# A nanobody against an ImmA/IrrE family metallo-endopeptidase

The target is an ImmA/IrrE family metallo-endopeptidase from Xanthomonadaceae.

Target sequence: MSTPEALLRSLGIDSPAGIDLETIAWTCGLDVRYSPLNGCDARIVGMGDRGVLTVNSAQGLARQRFSLAHELGHWQLHRGRLMLCRAEEIEGSVSEARGLEVDADHFAAALLMPRFLFEPAAAALNGRPPWAMAESLAGQFQTSLLATALRMIALDIWSGWLVCHTRTGRPFAFKAPAAEDLGRPPIAVDYRSGAFDIVHAGVEGVVSRQLAGDAWFAGAQRRIAIEHSRAYPPDRALTFVRLA

Starting nanobody, numbered sequentially along the chain: QVQLQESGGGLVQAGGSLRLSCAASGNVDSIVATGWYRQAPGKERELVASIDDDGITRYADSVKGRFTISRDNAKNTVYLQMNSLKPEDTAVYYCAAYTDDPDIANELWYRWDVYWGQGTQVTVSS

Computed backbone of the complex, before any changes:
């Protein structure tokens, strides 16, 4: 069983445009089909080392690509375990089921945005604001803006955090591996942040600020936080943040 | 798995004070932060104050210096002391509790679930 990057290299894929998910899935034993699905993004029906991967055609292209790559991750890593549509979970196994979903998300991210292609593409954009970089990379790799931003964190392209604040939904924070461990960012958005203006005052677009560091990290009042917040519907603010 | 009960709302004259309470039950040990939100008629719900499990408090600019959030861990209750009330403070006030997602076993990720109370009406008359 190959890692996503090893799989891509074995197929001679050397550009983002060359990432042909249908062909990649075929080499892994999956025939890909597209059709409307009710209640899920994708599914696999398989026996042994063969299967049919059906992708919900009612999704946008980036979401279809991610759903395909995610299910391929399950096929490669979890074959013979749990093959459920994302909209349903197995009772009594929620903890293990979520761990399997994390593995599949990692597989999908690495397949769609492999380090050996993503890092050089990001380096070519060096010096641009992080949201401008994310938009360019999302276009090149045909991934959502959020998935692209998360990959920038995962690969230390932004050596800080991506934080999601929302009025009523589920907030999150994701730390770059090389970023300083400063503890949990605030769950409730600080009023000094551009993210507050986006979530609570309806500000659109991108708001960039330099703030006292304690707006983001306890005890960091003598340091400067650099933040780039953007509106991300519905009702979310996504912030790249780091200490200067 | 967390239930919240707000109390302490009511009618008060401008310049007056009220103390709201948010009592938590159920899996209260999982709560890592609590916030008070408010929603005036025709407006979106907005954060008023929050307190995390480290005791760090944060306030909306419009209430800073007038409102104080505090916590009584023995009672699993968070309070919002509202002083110098203005007609603009008239709203339904909601308590929200944030819990860690136990399925995330990765020190790089923080994901939270949110639980809401039913709300309590605060009306400030001129």
């Amino acid at each position: 069983m190959s890692t996503p990057e090893a799989l891509l290299r074995s197929l001679g894929i050397d550009s983002p445009a060359g990432i042909d998910l249908e062909t990649i899935a075929w080499t892994c034993g999956l025939d890909v089909r597209y059709s409307p699905l009710n209640g899920c993004d994708a599914r696999i029906v398989g026996m042994g080392d063969r299967g049919v991967l059906t992708v919900n055609s009612a999704q946008g292209l980036a979401r279809q690509r991610f759903s395909l790559a995610h299910e391929l991750g399950h096929w490669q890593l979890h074959r013979g375990r749990l093959m459920l549509c994302r909209a349903e979970e197995i009772e009594g196994s929620v903890s293990e089921a979520r761990g399997l979903e994390v593995d599949a998300d990692h597989f999908a991210a690495a397949l769609l945005m492999p380090r050996f292609l993503f890092e050089p593409a990001a380096a070519a954009l060096n010096g641009r604001p992080p949201w401008a970089m994310a938009e360019s990379l999302a276009g090149q790799f045909q991934t959502s803006l959020l998935a692209t931003a998360l990959r920038m964190i995962a690969l230390d392209i932004w050596s800080g955090w991506l934080v999601c604040h929302t009025r009523t939904g589920r907030p999150f924070a994701f730390k770059a591996p090389a970023a300083e461990d400063l503890g949990r960012p605030p769950i409730a958005v600080d009023y000094r942040s551009g993210a507050f203006d986006i979530v609570h005052a309806g500000v659109e677009g991108v708001v960039s600020r330099q703030l006292a560091g304690d707006a983001w990290f306890a005890g960091a009042q003598r340091r400067i936080a650099i933040e780039h917040s953007r509106a991300y519907p519905p009702d979310r603010a996504l912030t790249f943040v780091r200490l200067a | 798995q967390v239930q919240l009960q707000e109390s302490g709302g009511g009618l008060v004259q401008a310049g007056g004070s009220l103390r709201l309470s948010c009592a938590a039950s159920g899996n209260v040990d999982s709560i890592v932060a609590t916030g008070w939100y408010r929603q005036a008629p025709g407006k979106e719900r907005e954060l008023v104050a929050s307190i995390d499990d480290d005791g760090i408090t944060r306030y909306a600019d419009s209430v800073k210096g007038r409102f104080t959030i505090s916590r009584d861990n023995a009672k699993n209750t968070v309070y919002l002391q509202m002083n110098s009330l203005k007609p603009e403070d008239t709203a339904v006030y909601y308590c929200a509790a944030y819990t860690d997602d136990p399925d995330i076993a990765n020190e790089l990720w923080y994901r939270w679930d949110v639980y809401w109370g039913q709300g309590t009406q605060v009306t400030v008359s001129s």

Every structure and every binding outcome below is computed from a modeled interface, not measured.

## CDR1 and the outer part of CDR3

What happens when the first step makes V28I in CDR1 and D103A in CDR3? Predicted affinity stays about level, so the starting design remains the running best. V28 has no lasting contact with the target, and neither does I28. D103 lies against the target's R98, and the smaller A103 still does. The acid's charge is probably not doing much work here.

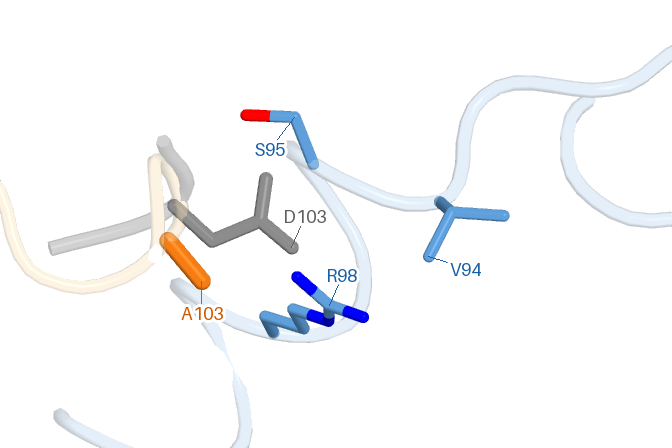
D103A in close-up, with the old side chain in gray, the new one in orange and the target's V94, S95 and R98 in blue. The close-ups each come from a single predicted structure, whose polar contacts are dashed; the text counts only contacts that most of the models share.

How does the starting design respond to V32I in CDR1 with D100L in CDR3? The pair is predicted to destabilize the complex, and it is set aside. I32 rests more fully against the target's R184 and I187 than V32 does, while position 100 is free of the target either way. Neighboring A33 loses its contact with I187, which may matter, but the contacts do not settle the cause.

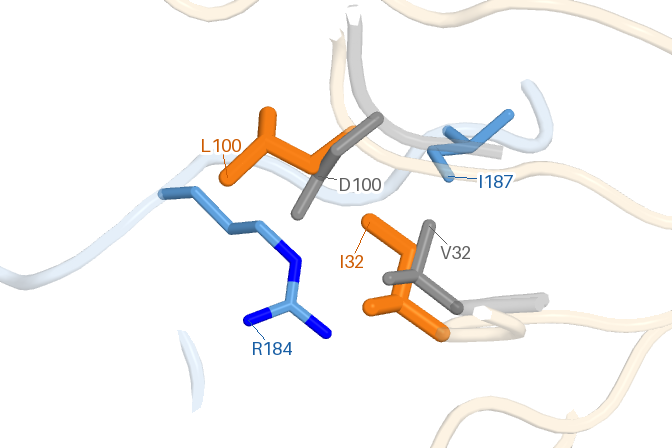
V32I and D100L, with the target's R184 and I187.

What if three CDR3 residues change together, as D103Q/L108M/Y110L? Predicted affinity is lower, and the running best does not move. In the starting design, L108 covers the target's F174, K175 and P177, while Y110 sits among W161, A173 and R184. The model cannot place any of the three new side chains dependably. Losing the aromatic ring of Y110 beside W161 may contribute, though this step cannot separate the three replacements.

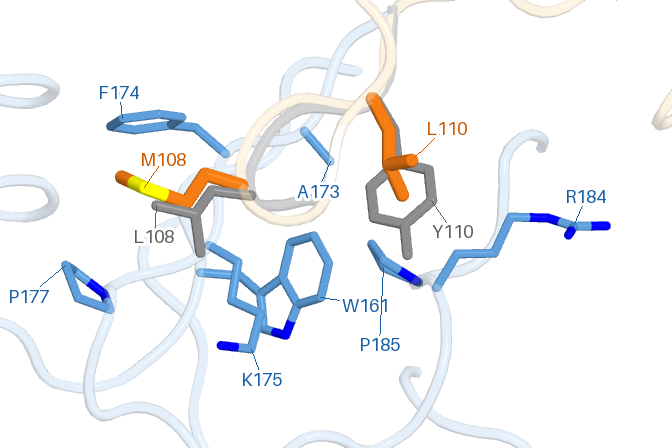
Y110L and L108M, with the target's W161, A173, F174, K175, P177, R184 and P185.

And A33E in CDR1, joined by L108N in CDR3? This pair is predicted to stabilize the complex by a large margin, and it becomes the running best. A33 only touches the target's I187. E33 keeps that contact, forms a salt bridge with R184, and hydrogen-bonds through its side chain to the backbone of I187 and A188. N108 gives up P177 but keeps F174, K175 and the backbone pairing with K175. An acid facing the positive R184 is the likelier source of the gain, although the two replacements arrive together.

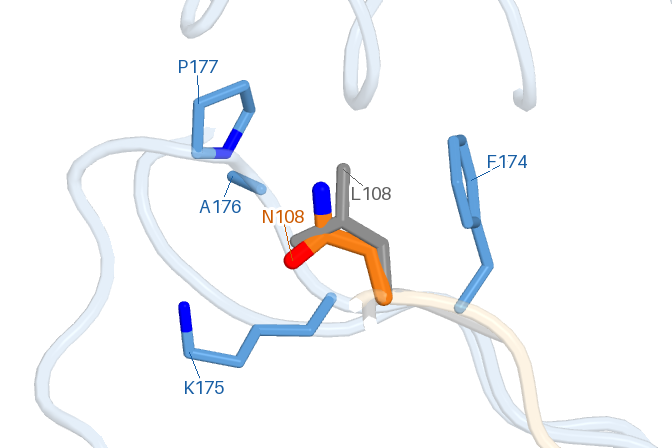
L108N, with the target's F174, K175, A176 and P177.

With E33 now in place, what does E33Q do alongside I104Y and R111I in CDR3? Predicted affinity falls sharply, and the running best keeps E33. Q33 still touches the target's I187, but the salt bridge with R184 and the hydrogen bonds to the I187 and A188 backbone are gone. Y104 only grazes V102 and D105 of the target, and I111 settles on F172. Glutamine has no charge to offer R184, which probably accounts for part of the loss.

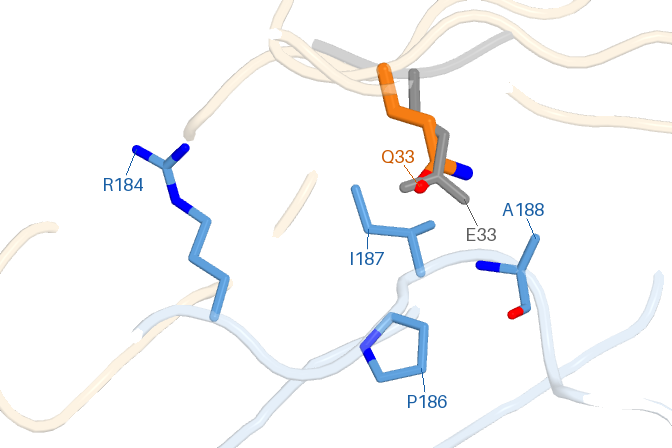
E33Q, with the target's R184, P186, I187 and A188.

## The aromatic stretch of CDR3

Can Y98F and Y110R replace two CDR3 tyrosines? The complex is predicted to be strongly destabilized, so both tyrosines stay. F98 keeps the contacts Y98 has with the target's P171 and I187. R110 keeps its backbone pairing with A173, but its side chain leaves W161, A173 and R184. A positive side chain so near the target's own R184 is probably unwelcome.

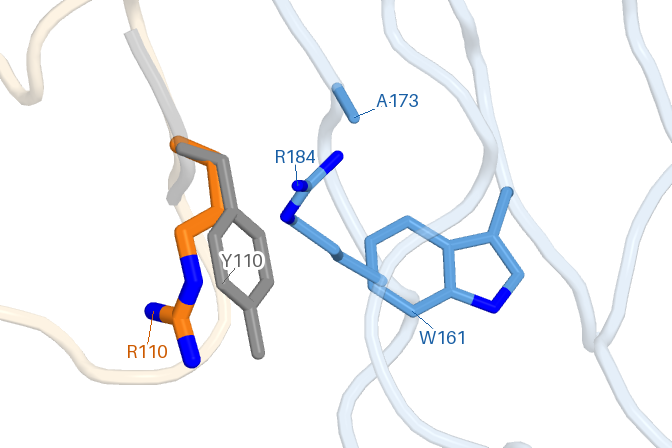
Y110R, with the target's W161, A173 and R184.

What becomes of the running best under V32T in CDR1 and W112Y in CDR3? Predicted affinity is lower, and the pair is not kept. T32 preserves the hydrogen bond from the binder's backbone to the target's R184. Y112 preserves the backbone pairing with P171 and its contacts with P171, F172 and I187, but no longer reaches A173 or R184. Tyrosine is smaller than tryptophan, so it may simply cover less of this surface.

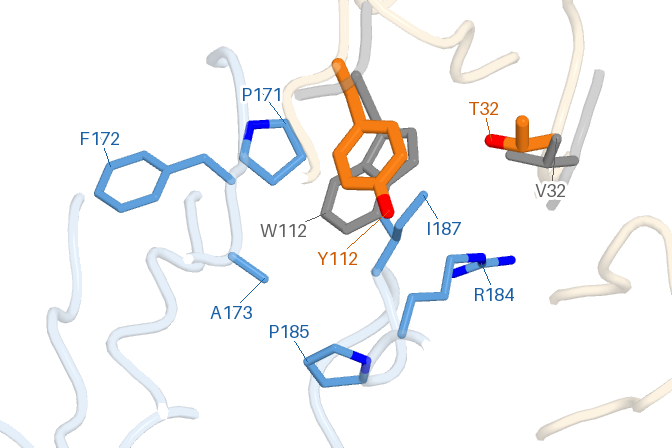
W112Y and V32T, with the target's P171, F172, A173, R184, P185 and I187.

Do Y110I and D113I, both in CDR3, suit the same surface? They are predicted to destabilize the complex by a large margin, and the running best is unchanged. I110 stays against the target's W161 and R184 and keeps its backbone pairing, but its side chain loses A173. D113 makes a salt bridge with R170, whereas I113 only brushes that residue. E33 also loses its hydrogen bond to the I187 backbone. An uncharged isoleucine cannot answer R170's charge, a plausible part of the cost.

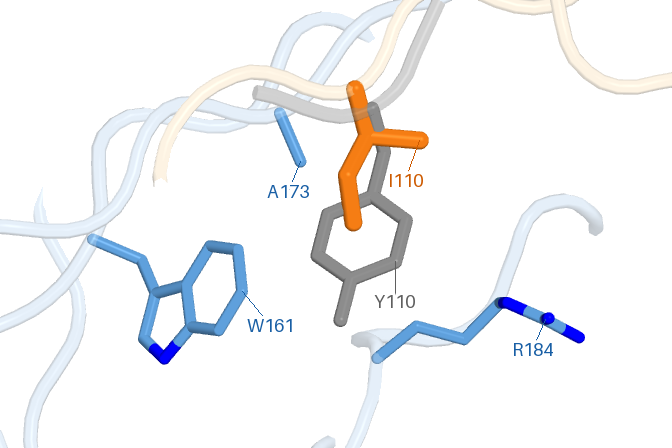
Y110I, with the target's W161, A173 and R184.

## CDR2

Turning to CDR2, what do S50R and D53E do? Predicted affinity drops by a large margin, and neither is carried forward. R50 makes fuller contact with the target's A188 than S50 does, and E53 keeps D53's salt bridge with R184. The losses are at neighboring positions: E33 no longer hydrogen-bonds to the I187 backbone, and R58 loses P186 and its hydrogen bond to the D214 backbone. The much larger arginine may be crowding its surroundings.

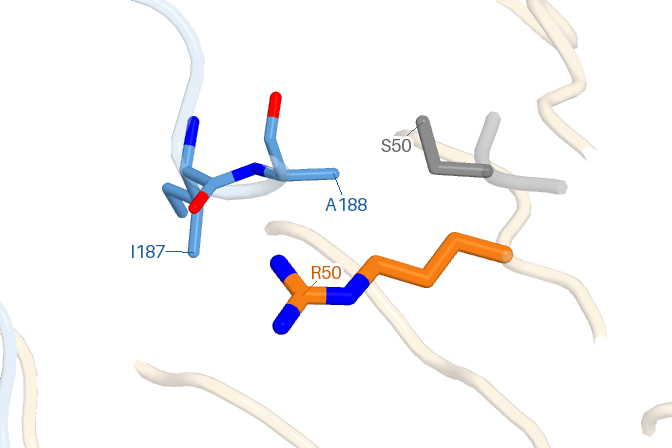
S50R, with the target's I187 and A188.

What if R58P in CDR2 is paired with V114I in CDR3? The complex is again predicted to be far less stable, and R58 remains in the running best. R58 forms a salt bridge with the target's D190, lies against P186 and hydrogen-bonds to the D214 backbone, despite the like charge of nearby R192. P58 only skims A188. Position 114 lightly touches T168 and G169 before and after. Proline has no charge to pair with D190, a likely reason for much of the drop.

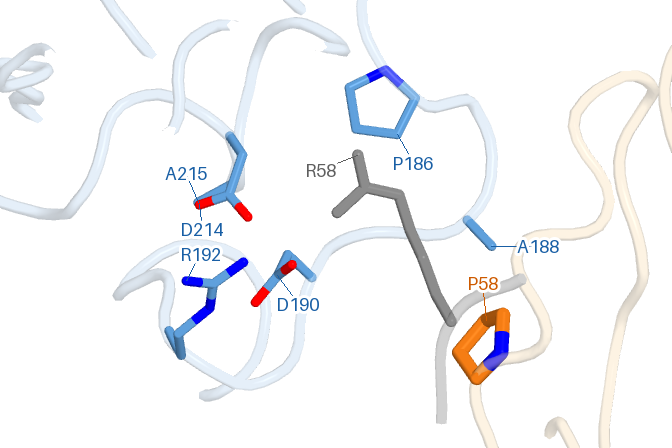
R58P, with the target's P186, A188, D190, R192, D214 and A215.

## CDR1 and CDR3 together

How much side chain is needed when V32A trims CDR1 and R111G trims CDR3? Predicted affinity is essentially unchanged, so the running best stands. A32 keeps the hydrogen bond to the target's R184, and G111 touches P171 and F172 as lightly as R111 does. The bond at position 32 comes from the binder's backbone, which probably explains why a smaller side chain is tolerated.

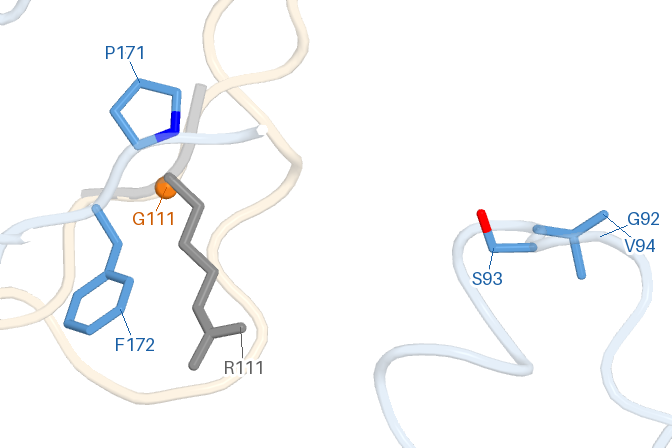
R111G, with the target's G92, S93, V94, P171 and F172.

Does anything shift with D103Q and R111M, both in CDR3? The prediction shows no real change, and the pair is not adopted. Q103 moves from the edge of the target's R98 to S95, M111 rests on F172, and W112 gains a backbone hydrogen bond to R170. These added contacts bring no predicted benefit, and the model does not show why.

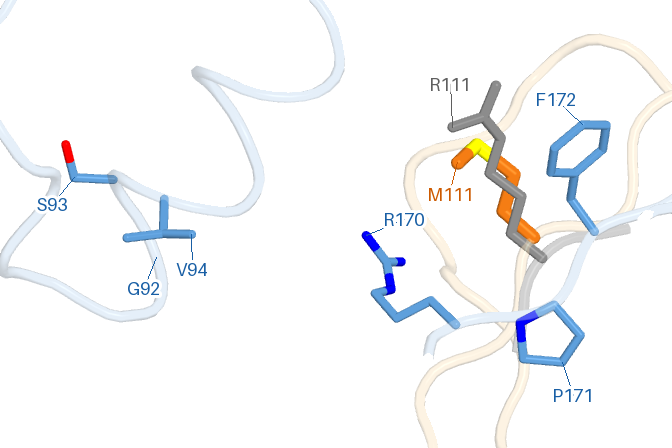
R111M, with the target's G92, S93, V94, R170, P171 and F172.

## CDR2 and the far end of CDR3

What follows from S50G in CDR2 with I104A and N108Y in CDR3? Predicted affinity rises, and this trio becomes the running best. G50 grazes the target's A188 just as S50 does, and position 104 stays clear of the target. Y108 covers F174 and P177, giving up side-chain contact with K175 but keeping the backbone pairing. Elsewhere, R45, L47 and A60 gain contacts with T168, H200 and F196, while D53 loses its salt bridge with R184. A broad aromatic ring suits nonpolar F174 and P177, a possible reason for the gain, but the three replacements are not tested apart.

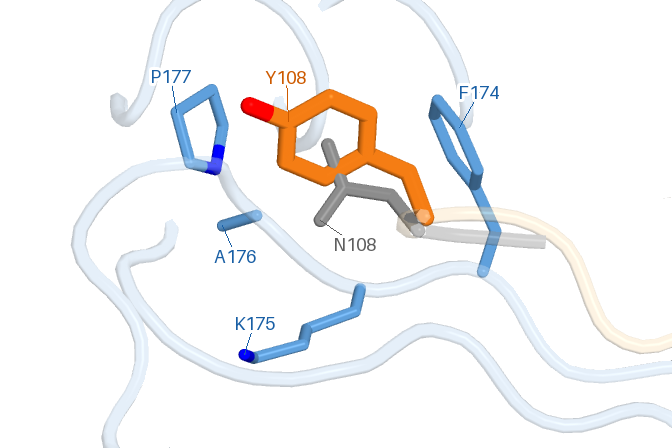
N108Y, with the target's F174, K175, A176 and P177.

What if Y98T/Y110L/W112I replaces three CDR3 aromatics at once? The complex is predicted to be strongly destabilized, and all three aromatics are retained. Between them they cover the target's W161, P171, F172, A173, R184 and I187. None of the new side chains has a dependable modeled position. Losing so much aromatic surface together probably hurts, but the shares cannot be divided.

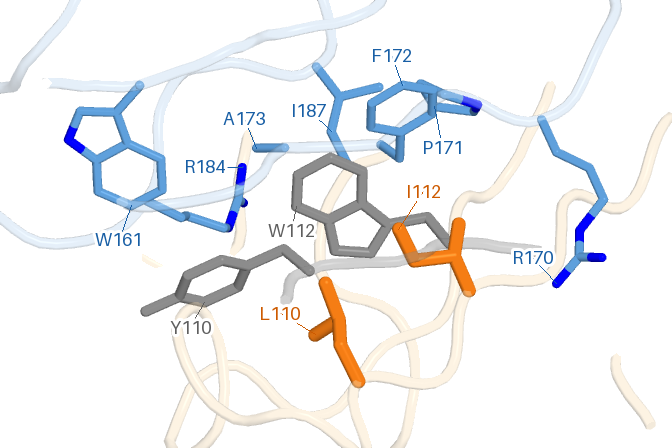
W112I and Y110L laid onto the earlier design's pose, with the target's W161, R170, P171, F172, A173, R184 and I187.

Where do D52E in CDR2 and Y108R in CDR3 lead? Predicted affinity is about the same, so Y108 and D52 stay. E52 forms a salt bridge with the target's R184, which D52 only grazes. R108 holds F174, K175 and P177 and adds a side-chain hydrogen bond to the K175 backbone, while R58 loses its hydrogen bond to the A215 backbone. Arginine's like charge beside K175 may offset some of what it gains.

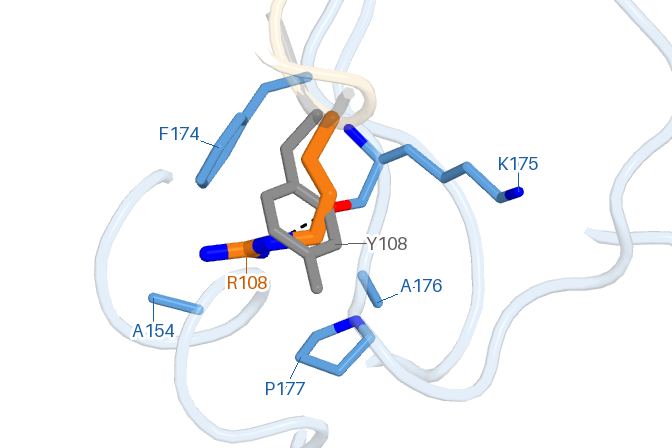
Y108R, with the target's A154, F174, K175, A176 and P177.

## The final design

The overall best is the design carrying A33E, S50G, I104A and L108Y, the last reached by way of N108. Its predicted affinity is far higher than the starting design's.

Final nanobody: QVQLQESGGGLVQAGGSLRLSCAASGNVDSIVETGWYRQAPGKERELVAGIDDDGITRYADSVKGRFTISRDNAKNTVYLQMNSLKPEDTAVYYCAAYTDDPDAANEYWYRWDVYWGQGTQVTVSS

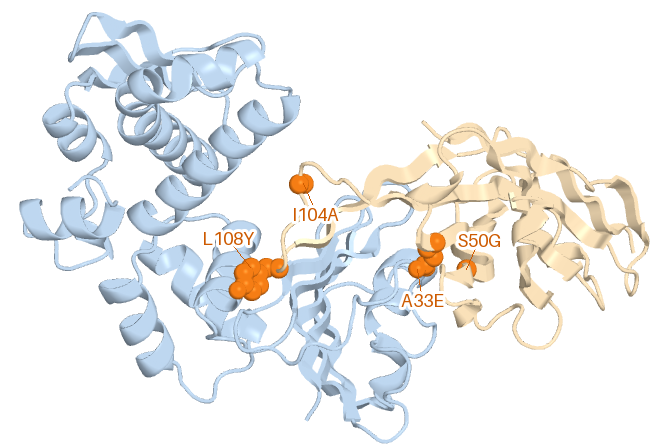
The whole final complex, with the target in pale blue, the binder in pale orange and the side chains that differ from the start as orange spheres.

## What this target wants from a binder

The predictions favor charge where the target offers its opposite. At position 33 they favor an acid, E33, facing the target's R184; neutral glutamine accompanies a large predicted loss. At 58 they favor a positive side chain, R58, facing D190, and proline is one to avoid. D113 probably helps through R170, but it is tested only alongside a change at 110.

They also favor aromatic side chains along CDR3. Y110 fits among W161, A173 and R184, and every step that replaces it, with leucine, arginine or isoleucine, is predicted to be worse, always in company with other changes. W112 looks best left as tryptophan, with the same caution. At 98, phenylalanine keeps tyrosine's contacts, but its own effect is never isolated.

Other positions look more forgiving. Position 108 accepts tyrosine or arginine about equally in the last comparison, with the backbone pairing to K175 kept. Positions 103 and 111 tolerate several side chains, and alanine is accepted at 32. At 50, a small residue looks safer than arginine. Finally, more contacts alone do not guarantee a better prediction: several steps add them without any gain.